# Changing a nanobody against an SH3 domain-containing protein

The target was an SH3 domain-containing protein from Ascaridoidea.

Target sequence, possibly one domain of the protein: MMTSSENNTSNAEHEIRNDDKTKQICRVLYDFNANADDEITIKAGDCVIIEGRINDDWLYGYTISDKSKTGRFPTTYVTQ

Starting nanobody (VHH), numbered sequentially along the chain: EVQLVESGGGLVQAGGSLRLSCVASGITSSLYRMAWYRQPPGNERDWVATIDGDIILYADSVKGRFTVSRDNAKNTLYLQMNSLEPEDTATYYCWDRDREIWGQGTLVTVSS

Here is the predicted structure of the unmutated complex.
């Protein structure tokens, strides 16, 4: 496995996700309001991009609706 | 063309320390949303830590042992790894979220 450097020739040559399962997109099931600086607010019906798992209870990522805001949110509030 | 190059990996005894570096070349702006990932032999790439502006987050498995830092003047991201354990053995990669690029990786082997 090796994530390629930038490459815009074709979809097949840009295809790196078969070898790298990080960056999953999940749907938000329930509203969660941020309570700390490292948390983000997510709204039911939005989608989130998962960058990592902090532990069994918390994920880290950002929403598709506002990719500039990154933080942690509860694992059970999104589909996996 | 932007590239990330990790370095500082090697063989270390359990309980030891290593400092990894990730140098960005071909950029004139600072690194901003960066992360460290690791891929243990035969396993998927796992998230280790993120620095996103002023926010730093760690996977619980490394919290208290690993520290992410950044030197904007050198376009370098660091990972200080202390109290290393055999399960920390992996190839370590840096990730630039905004540019969506990976480094080539640096191998860390922790022996018992």
């Amino acid at each position: 496995m090796m994530t390629s450097s930038e490459n815009n020739t074709s979809n097949a040559e840009h295809e790196i996700r078969n070898d790298d399962k990080t960056k999953q997109i999940c749907r938000v099931l329930y509203d969660f309001n941020a309570n700390a600086d490292d948390e983000i607010t997510i709204k039911a019906g939005d989608c989130v991009i998962i960058e990592g798992r902090i532990n069994d209870d918390w994920l880290y990522g950002y929403t598709i609706s506002d990719k500039s805001k990154t933080g942690r949110f509860p694992t059970t509030y999104v589909t996996q | 063309e932007v590239q990330l190059v990790e370095s500082g990996g090697g063989l270390v005894q359990a309980g030891g320390s290593l400092r990894l570096s990730c140098v960005a070349s071909g950029i004139t702006s600072s690194l901003y949303r960066m992360a460290w990932y690791r891929q243990p032999p035969g396993n998927e790439r796992d998230w280790v830590a993120t620095i996103d502006g002023d926010i730093i987050l760690y996977a619980d498995s490394v919290k208290g042992r690993f520290t992410v830092s950044r030197d904007n003047a050198k376009n370098t991201l660091y990972l200080q790894m202390n109290s290393l354990e055999p399960e920390d053995t992996a190839t370590y990669y840096c990730w630039d979220r905004d540019r969506e690029i990976w480094g080539q990786g640096t191998l860390v082997t922790v022996s018992s």

All structures and outcomes described here were predicted by computation, and none was measured in an experiment.

## 1. R97→L

The first mutant, R97→L in the nanobody's CDR3, was predicted to impair binding severely. Arginine had packed against target Y62 and formed hydrogen bonds with target T70 and the backbone of target K67. Leucine's side chain could form no such bonds, and the mutant could not be placed reliably on the target. A purely hydrophobic group probably suited this partly polar site poorly.

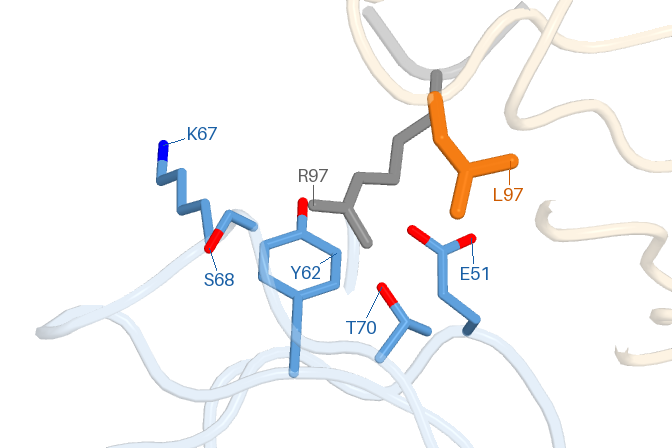
R97→L near target Y62, K67 and T70, with the old side chain in gray, the new one in orange and target residues in blue. Dashes in these pictures mark polar contacts in a single prediction; the text counts only contacts that most of the models share.

## 2. I55→R

Changing CDR2 with I55→R left predicted binding about the same. Isoleucine had rested against target D37 and D38. Arginine might have seemed a natural partner for those acids, but it made a hydrogen bond to the D37 backbone and no salt bridge. Elsewhere, nanobody R33 stopped packing on target S68. The gains and losses may have cancelled, and the starting design remained the current lead.

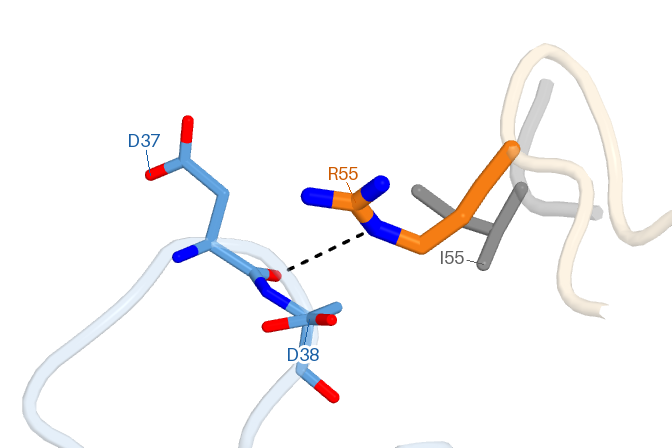
I55→R beside target D37 and D38.

## 3. T50→F

T50→F, also in CDR2, was predicted to impair binding. The small threonine had packed against target Y60. Two aromatic rings can stack well, but no trustworthy binding geometry emerged with phenylalanine. The site may have lacked room for the ring, or may have needed threonine's hydroxyl.

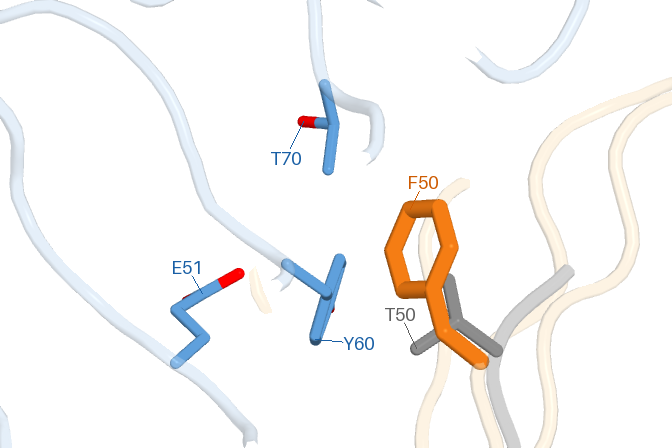
T50→F with target E51, Y60 and T70.

## 4. R97→K

The conservative change R97→K was predicted to impair binding. Lysine kept the positive charge, but replaced the flat, branched guanidinium group with a single amine. The mutant's placement was uncertain, so its contacts could not be read. Charge alone apparently did not reproduce arginine's packing on target Y62 and hydrogen bonding to target K67 and T70.

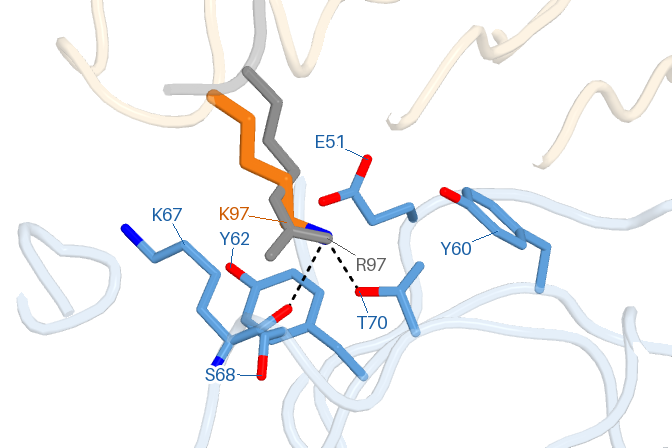
R97→K among target E51, Y62, K67 and T70.

## 5. D52→N

D52→N in CDR2 was predicted to improve binding, and this mutant became the current lead. Aspartate had formed a hydrogen bond with target T70, whereas asparagine only grazed target Y60 and T70. Nanobody R33 also lost its packing on target S68, so the contacts did not explain the gain. One possibility was that a neutral amide of similar shape cost less to shield from water than a charged carboxylate.

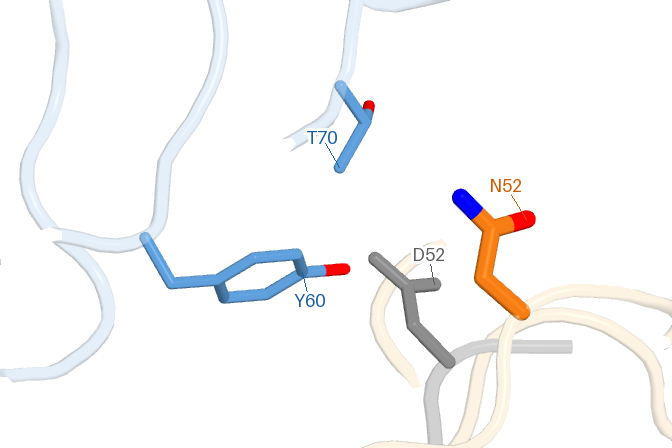
D52→N next to target Y60 and T70.

## 6. L57→G

Removing a CDR2 side chain with L57→G was predicted to impair binding. Leucine had packed on target D38 and Y60, while glycine kept only a faint contact with Y60. The nanobody shifted, letting its T50 hydrogen-bond to target E51 and its N52 pack against and hydrogen-bond to target T70. Those additions apparently could not make up for the missing hydrophobic surface or the looser backbone.

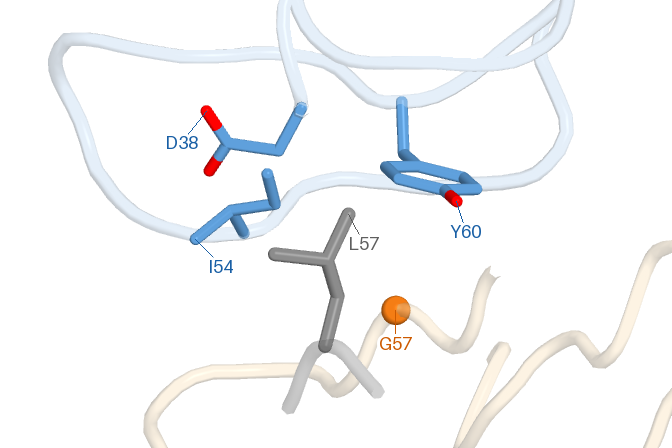
L57→G with target D38, I54 and Y60.

## 7. R97→W

A large loss of binding was predicted for R97→W. Tryptophan offered a broad ring that might have packed against target Y62, yet the complex had no dependable predicted arrangement. The rigid, mostly nonpolar indole was probably a poor substitute for a flexible side chain that reached target T70 and the K67 backbone. As with leucine, hydrophobic bulk fared badly here.

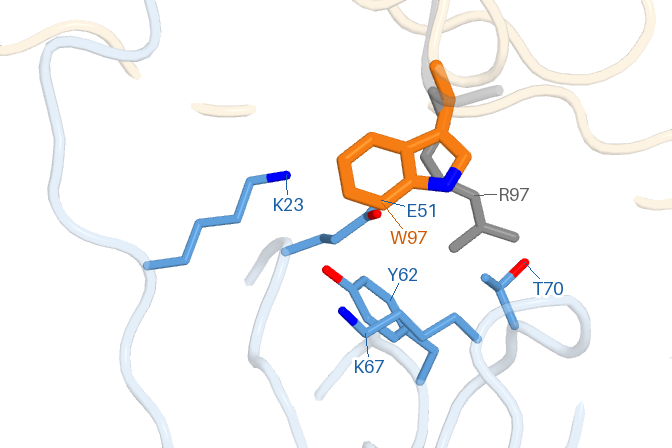
R97→W near target E51, Y62, K67 and T70.

## 8. N52→V

N52→V was predicted to impair binding sharply. Although asparagine had made only light contact with target Y60 and T70, replacing it left the nanobody without a credible position on the target. Valine was nonpolar and branched close to the backbone, and either feature could have disturbed the CDR2 loop or its approach to the target.

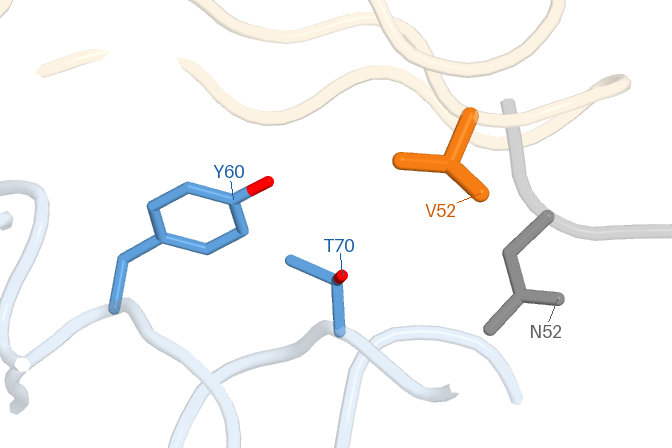
N52→V beside target Y60 and T70.

## 9. R97→S

For R97→S, the prediction was impaired binding. Serine formed a hydrogen bond with target E51, and a backbone hydrogen bond to target K67 was present. However, the short side chain lost arginine's packing on target Y62 and its bond to target T70. A small polar residue seemed to preserve the docking while filling less of the site.

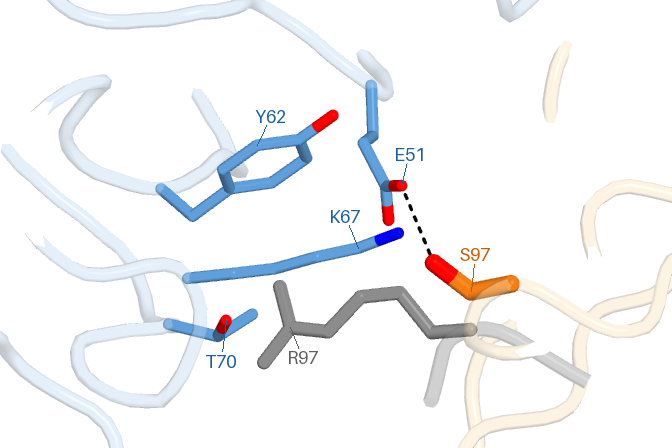
R97→S with target E51, Y62, K67 and T70.

## 10. R97→P

Proline at the same position, R97→P, was also predicted to impair binding. Arginine's contacts with target Y62, K67 and T70 gave way to a glancing touch on target E51. The nanobody moved, and its CDR1 residue R33 took up a hydrogen bond to target T70. Proline had no hydrogen-bond donor and restricted the backbone, which likely outweighed that replacement.

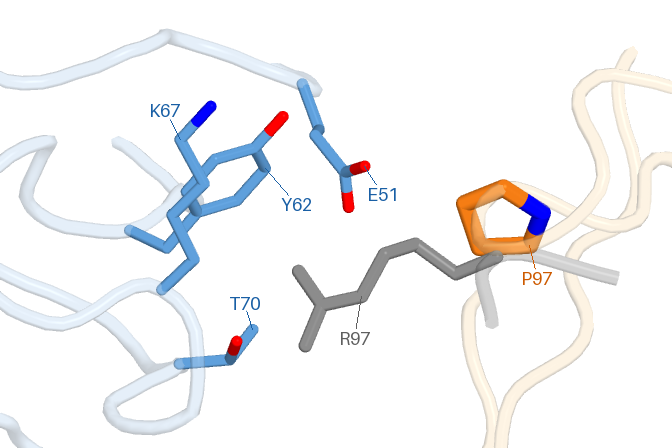
R97→P among target E51, Y62, K67 and T70.

## 11. L57→V

L57→V was predicted to improve binding and joined D52→N in the current lead. Leucine had lain against target D38 and Y60. As the nanobody shifted, the shorter valine packed on target I54 and Y60, exchanging an acidic neighbor for a hydrophobic one. Nanobody Y37 gained packing on target K23, and nanobody T50 gained a hydrogen bond to target E51. That bond had also appeared with glycine, suggesting that valine's advantage lay in allowing it while still providing nonpolar packing.

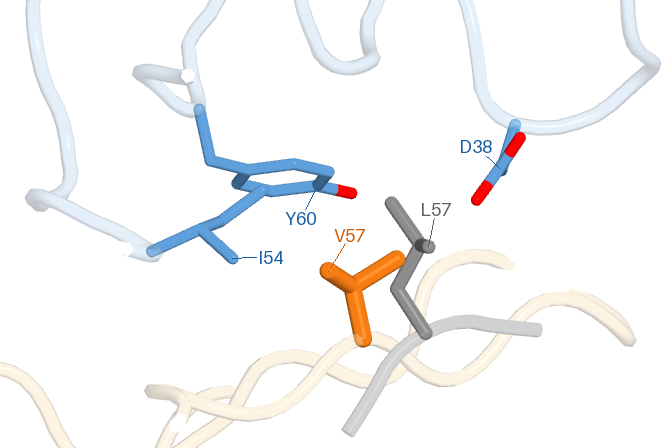
L57→V near target D38, I54 and Y60.

## 12. N52→P

With N52→P, predicted binding was greatly impaired. Asparagine's slight contacts with target Y60 and T70 seemed too modest to explain such a drop, and the mutant had no reliable docked structure. Proline removed both the side-chain amide and the backbone NH, so it may have distorted the CDR2 loop.

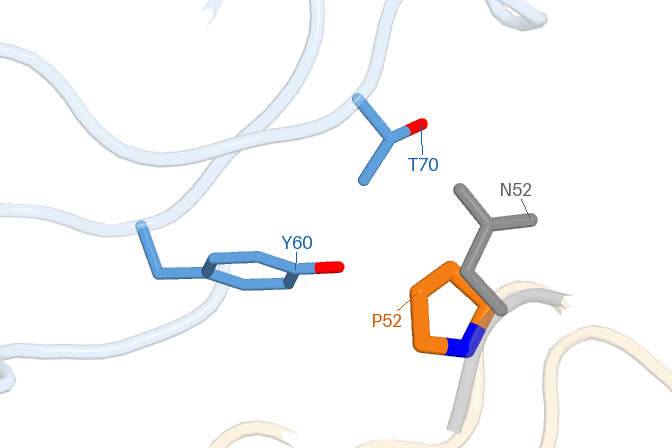
N52→P next to target Y60 and T70.

## 13. D54→G

D54→G made essentially no difference to predicted binding and was not carried forward. Neither aspartate nor glycine at this CDR2 position kept a stable contact with the target. The side chain probably faced solvent, where removing its charge neither helped nor hurt the interface.

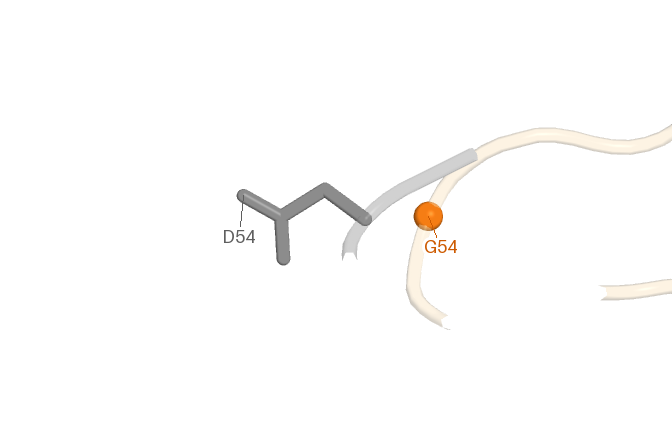
D54→G, with no target residue close enough to be drawn.

## 14. I55→L

Predicted binding held roughly steady with I55→L, so the current lead kept isoleucine. By this stage that residue only brushed target D37 and D38, and leucine made no lasting contact at all. Farther away, nanobody framework residue R45 gained packing on target D20. Together with the arginine mutant, this suggested that position 55 was a tolerant site at the rim of the interface.

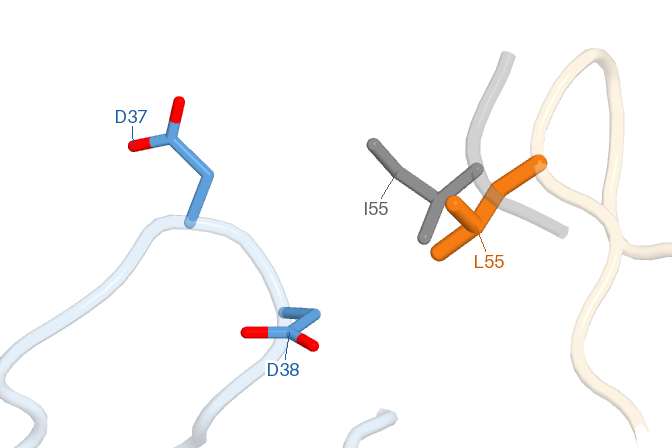
I55→L beside target D37 and D38.

## 15. N52→D

The reversion N52→D was predicted to impair binding. The nanobody shifted, and aspartate regained its hydrogen bond to target T70 in place of asparagine's light contacts with target Y60 and T70. The preference for asparagine thus held with valine at nanobody position 57 as well. The extra hydrogen bond may have been too little to repay the cost of bringing a negative charge to this surface.

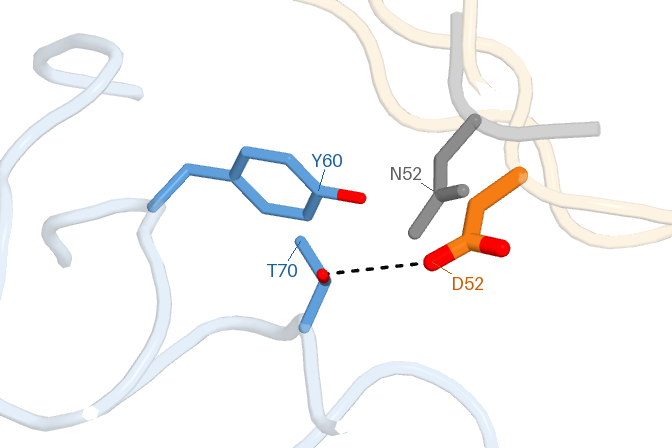
N52→D with target Y60 and T70.

## 16. N52→G

N52→G was predicted to impair binding strongly. Asparagine's marginal contacts with target Y60 and T70 disappeared, and glycine made no steady ones of its own. So small a loss of contact did not account for the outcome. Considered alongside valine and proline, it suggested that a short polar side chain helped hold CDR2 in shape.

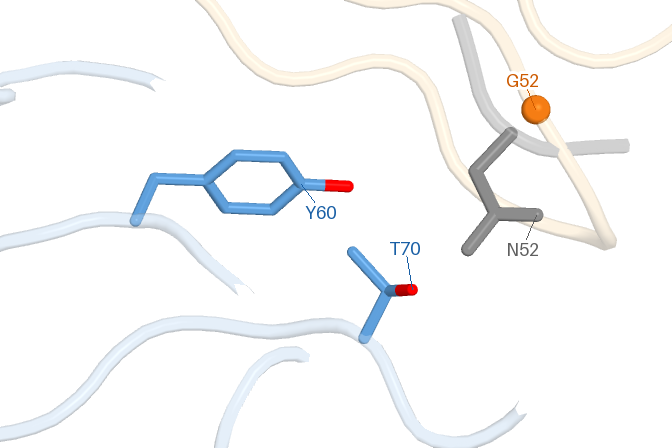
N52→G near target Y60 and T70.

## 17. R97→S

Repeated on the current lead, which now carried V57, R97→S left predicted binding largely unchanged and was not adopted. Arginine here had a salt bridge to target E51 in addition to its contacts with target Y62, K67 and T70. Serine had only a backbone hydrogen bond to K67.

The nanobody shifted, its Y37 and W95 lost their packing on target K23, and its Y37 lost a hydrogen bond to the target E51 backbone. A new salt bridge between nanobody E100 and target K67 may have compensated. The same change had been harmful earlier, so its effect appeared to depend on the surrounding sequence.

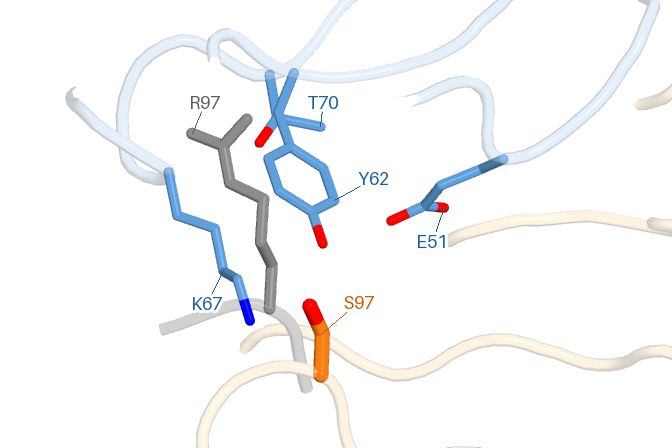
R97→S alongside target E51, Y62, K67 and T70.

## 18. T50→I

T50→I was predicted to impair binding heavily. In the current lead, threonine both packed on target Y60 and formed a hydrogen bond with target E51. Isoleucine kept the branching but lacked the hydroxyl and was larger, and no convincing complex was obtained. Like the phenylalanine mutant, it pointed to a site that preferred a small polar residue.

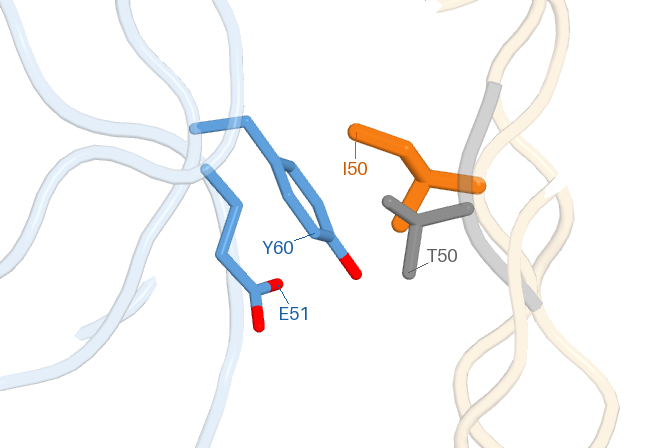
T50→I next to target E51 and Y60.

## 19. W95→H

W95→H in CDR3 was predicted to improve binding and was carried forward. Tryptophan had packed on target K23, which the smaller histidine scarcely reached. Nanobody Y37 also lost its packing on K23 and its hydrogen bond to the target E51 backbone. In exchange, nanobody R33 packed on target S68 again, and nanobody E100 formed a salt bridge with target K67. Reducing bulk near K23 may have let the loops settle closer to the target's K67–S68 loop.

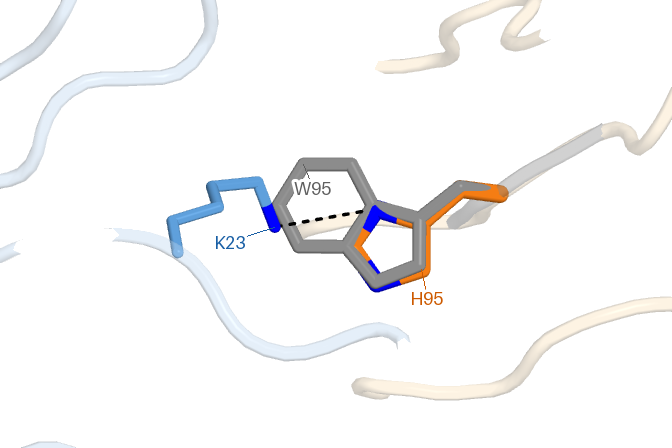
W95→H beside target K23, with the old nanobody laid onto the new pose.

## The resulting design

The best design combined D52→N, L57→V and W95→H. It was predicted to bind far better than the starting nanobody, and its interface was modelled with confidence.

Final sequence: EVQLVESGGGLVQAGGSLRLSCVASGITSSLYRMAWYRQPPGNERDWVATINGDIIVYADSVKGRFTVSRDNAKNTLYLQMNSLEPEDTATYYCHDRDREIWGQGTLVTVSS

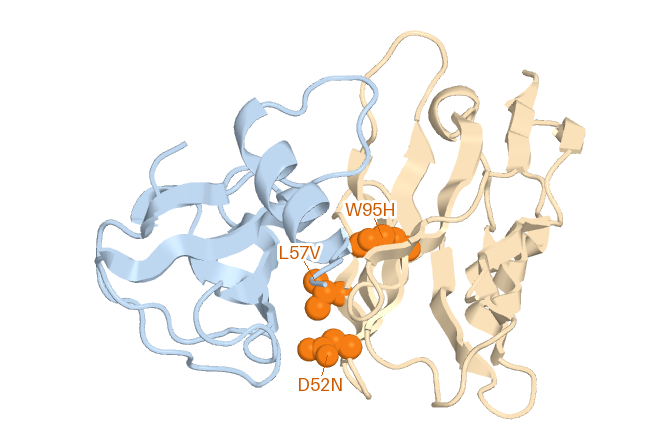
The whole final complex, with the target in pale blue, the nanobody in pale orange and side chains that differ from the start as orange spheres.

## What the predictions favored for this target

The modelled interface centered on the target's strands. Nanobody framework residue W47 lay across target E51 through I54 and Y60, while nanobody D60 paired backbone to backbone with target I54 and hydrogen-bonded to target N55. Neither was changed, so their importance was inferred from contacts alone. The same applied to nanobody R33 on target S68, E100 on target K67 and W102 on target K21. Nanobody R45 also lay against K21, a pairing of like charges that remained untested.

Around target Y60, the predictions favored compact side chains. Nanobody position 50 did best with threonine, which could pack on Y60 and bond to target E51. Position 57 favored valine, a small hydrophobic residue reaching target I54 and Y60. Position 52 favored a short, neutral amide despite its sparse contacts, while positions 54 and 55 tolerated the changes tried.

In CDR3, arginine at position 97 linked target E51, Y62, K67 and T70, and only serine matched it, in one sequence context. At position 95, histidine was preferred to the bulkier tryptophan.

The predictions argued against larger hydrophobic residues at nanobody position 50, glycine at 57, and lysine or proline at 97. They also disfavored aspartate at 52, and weighed heavily against valine, proline or glycine there and against leucine or tryptophan at 97.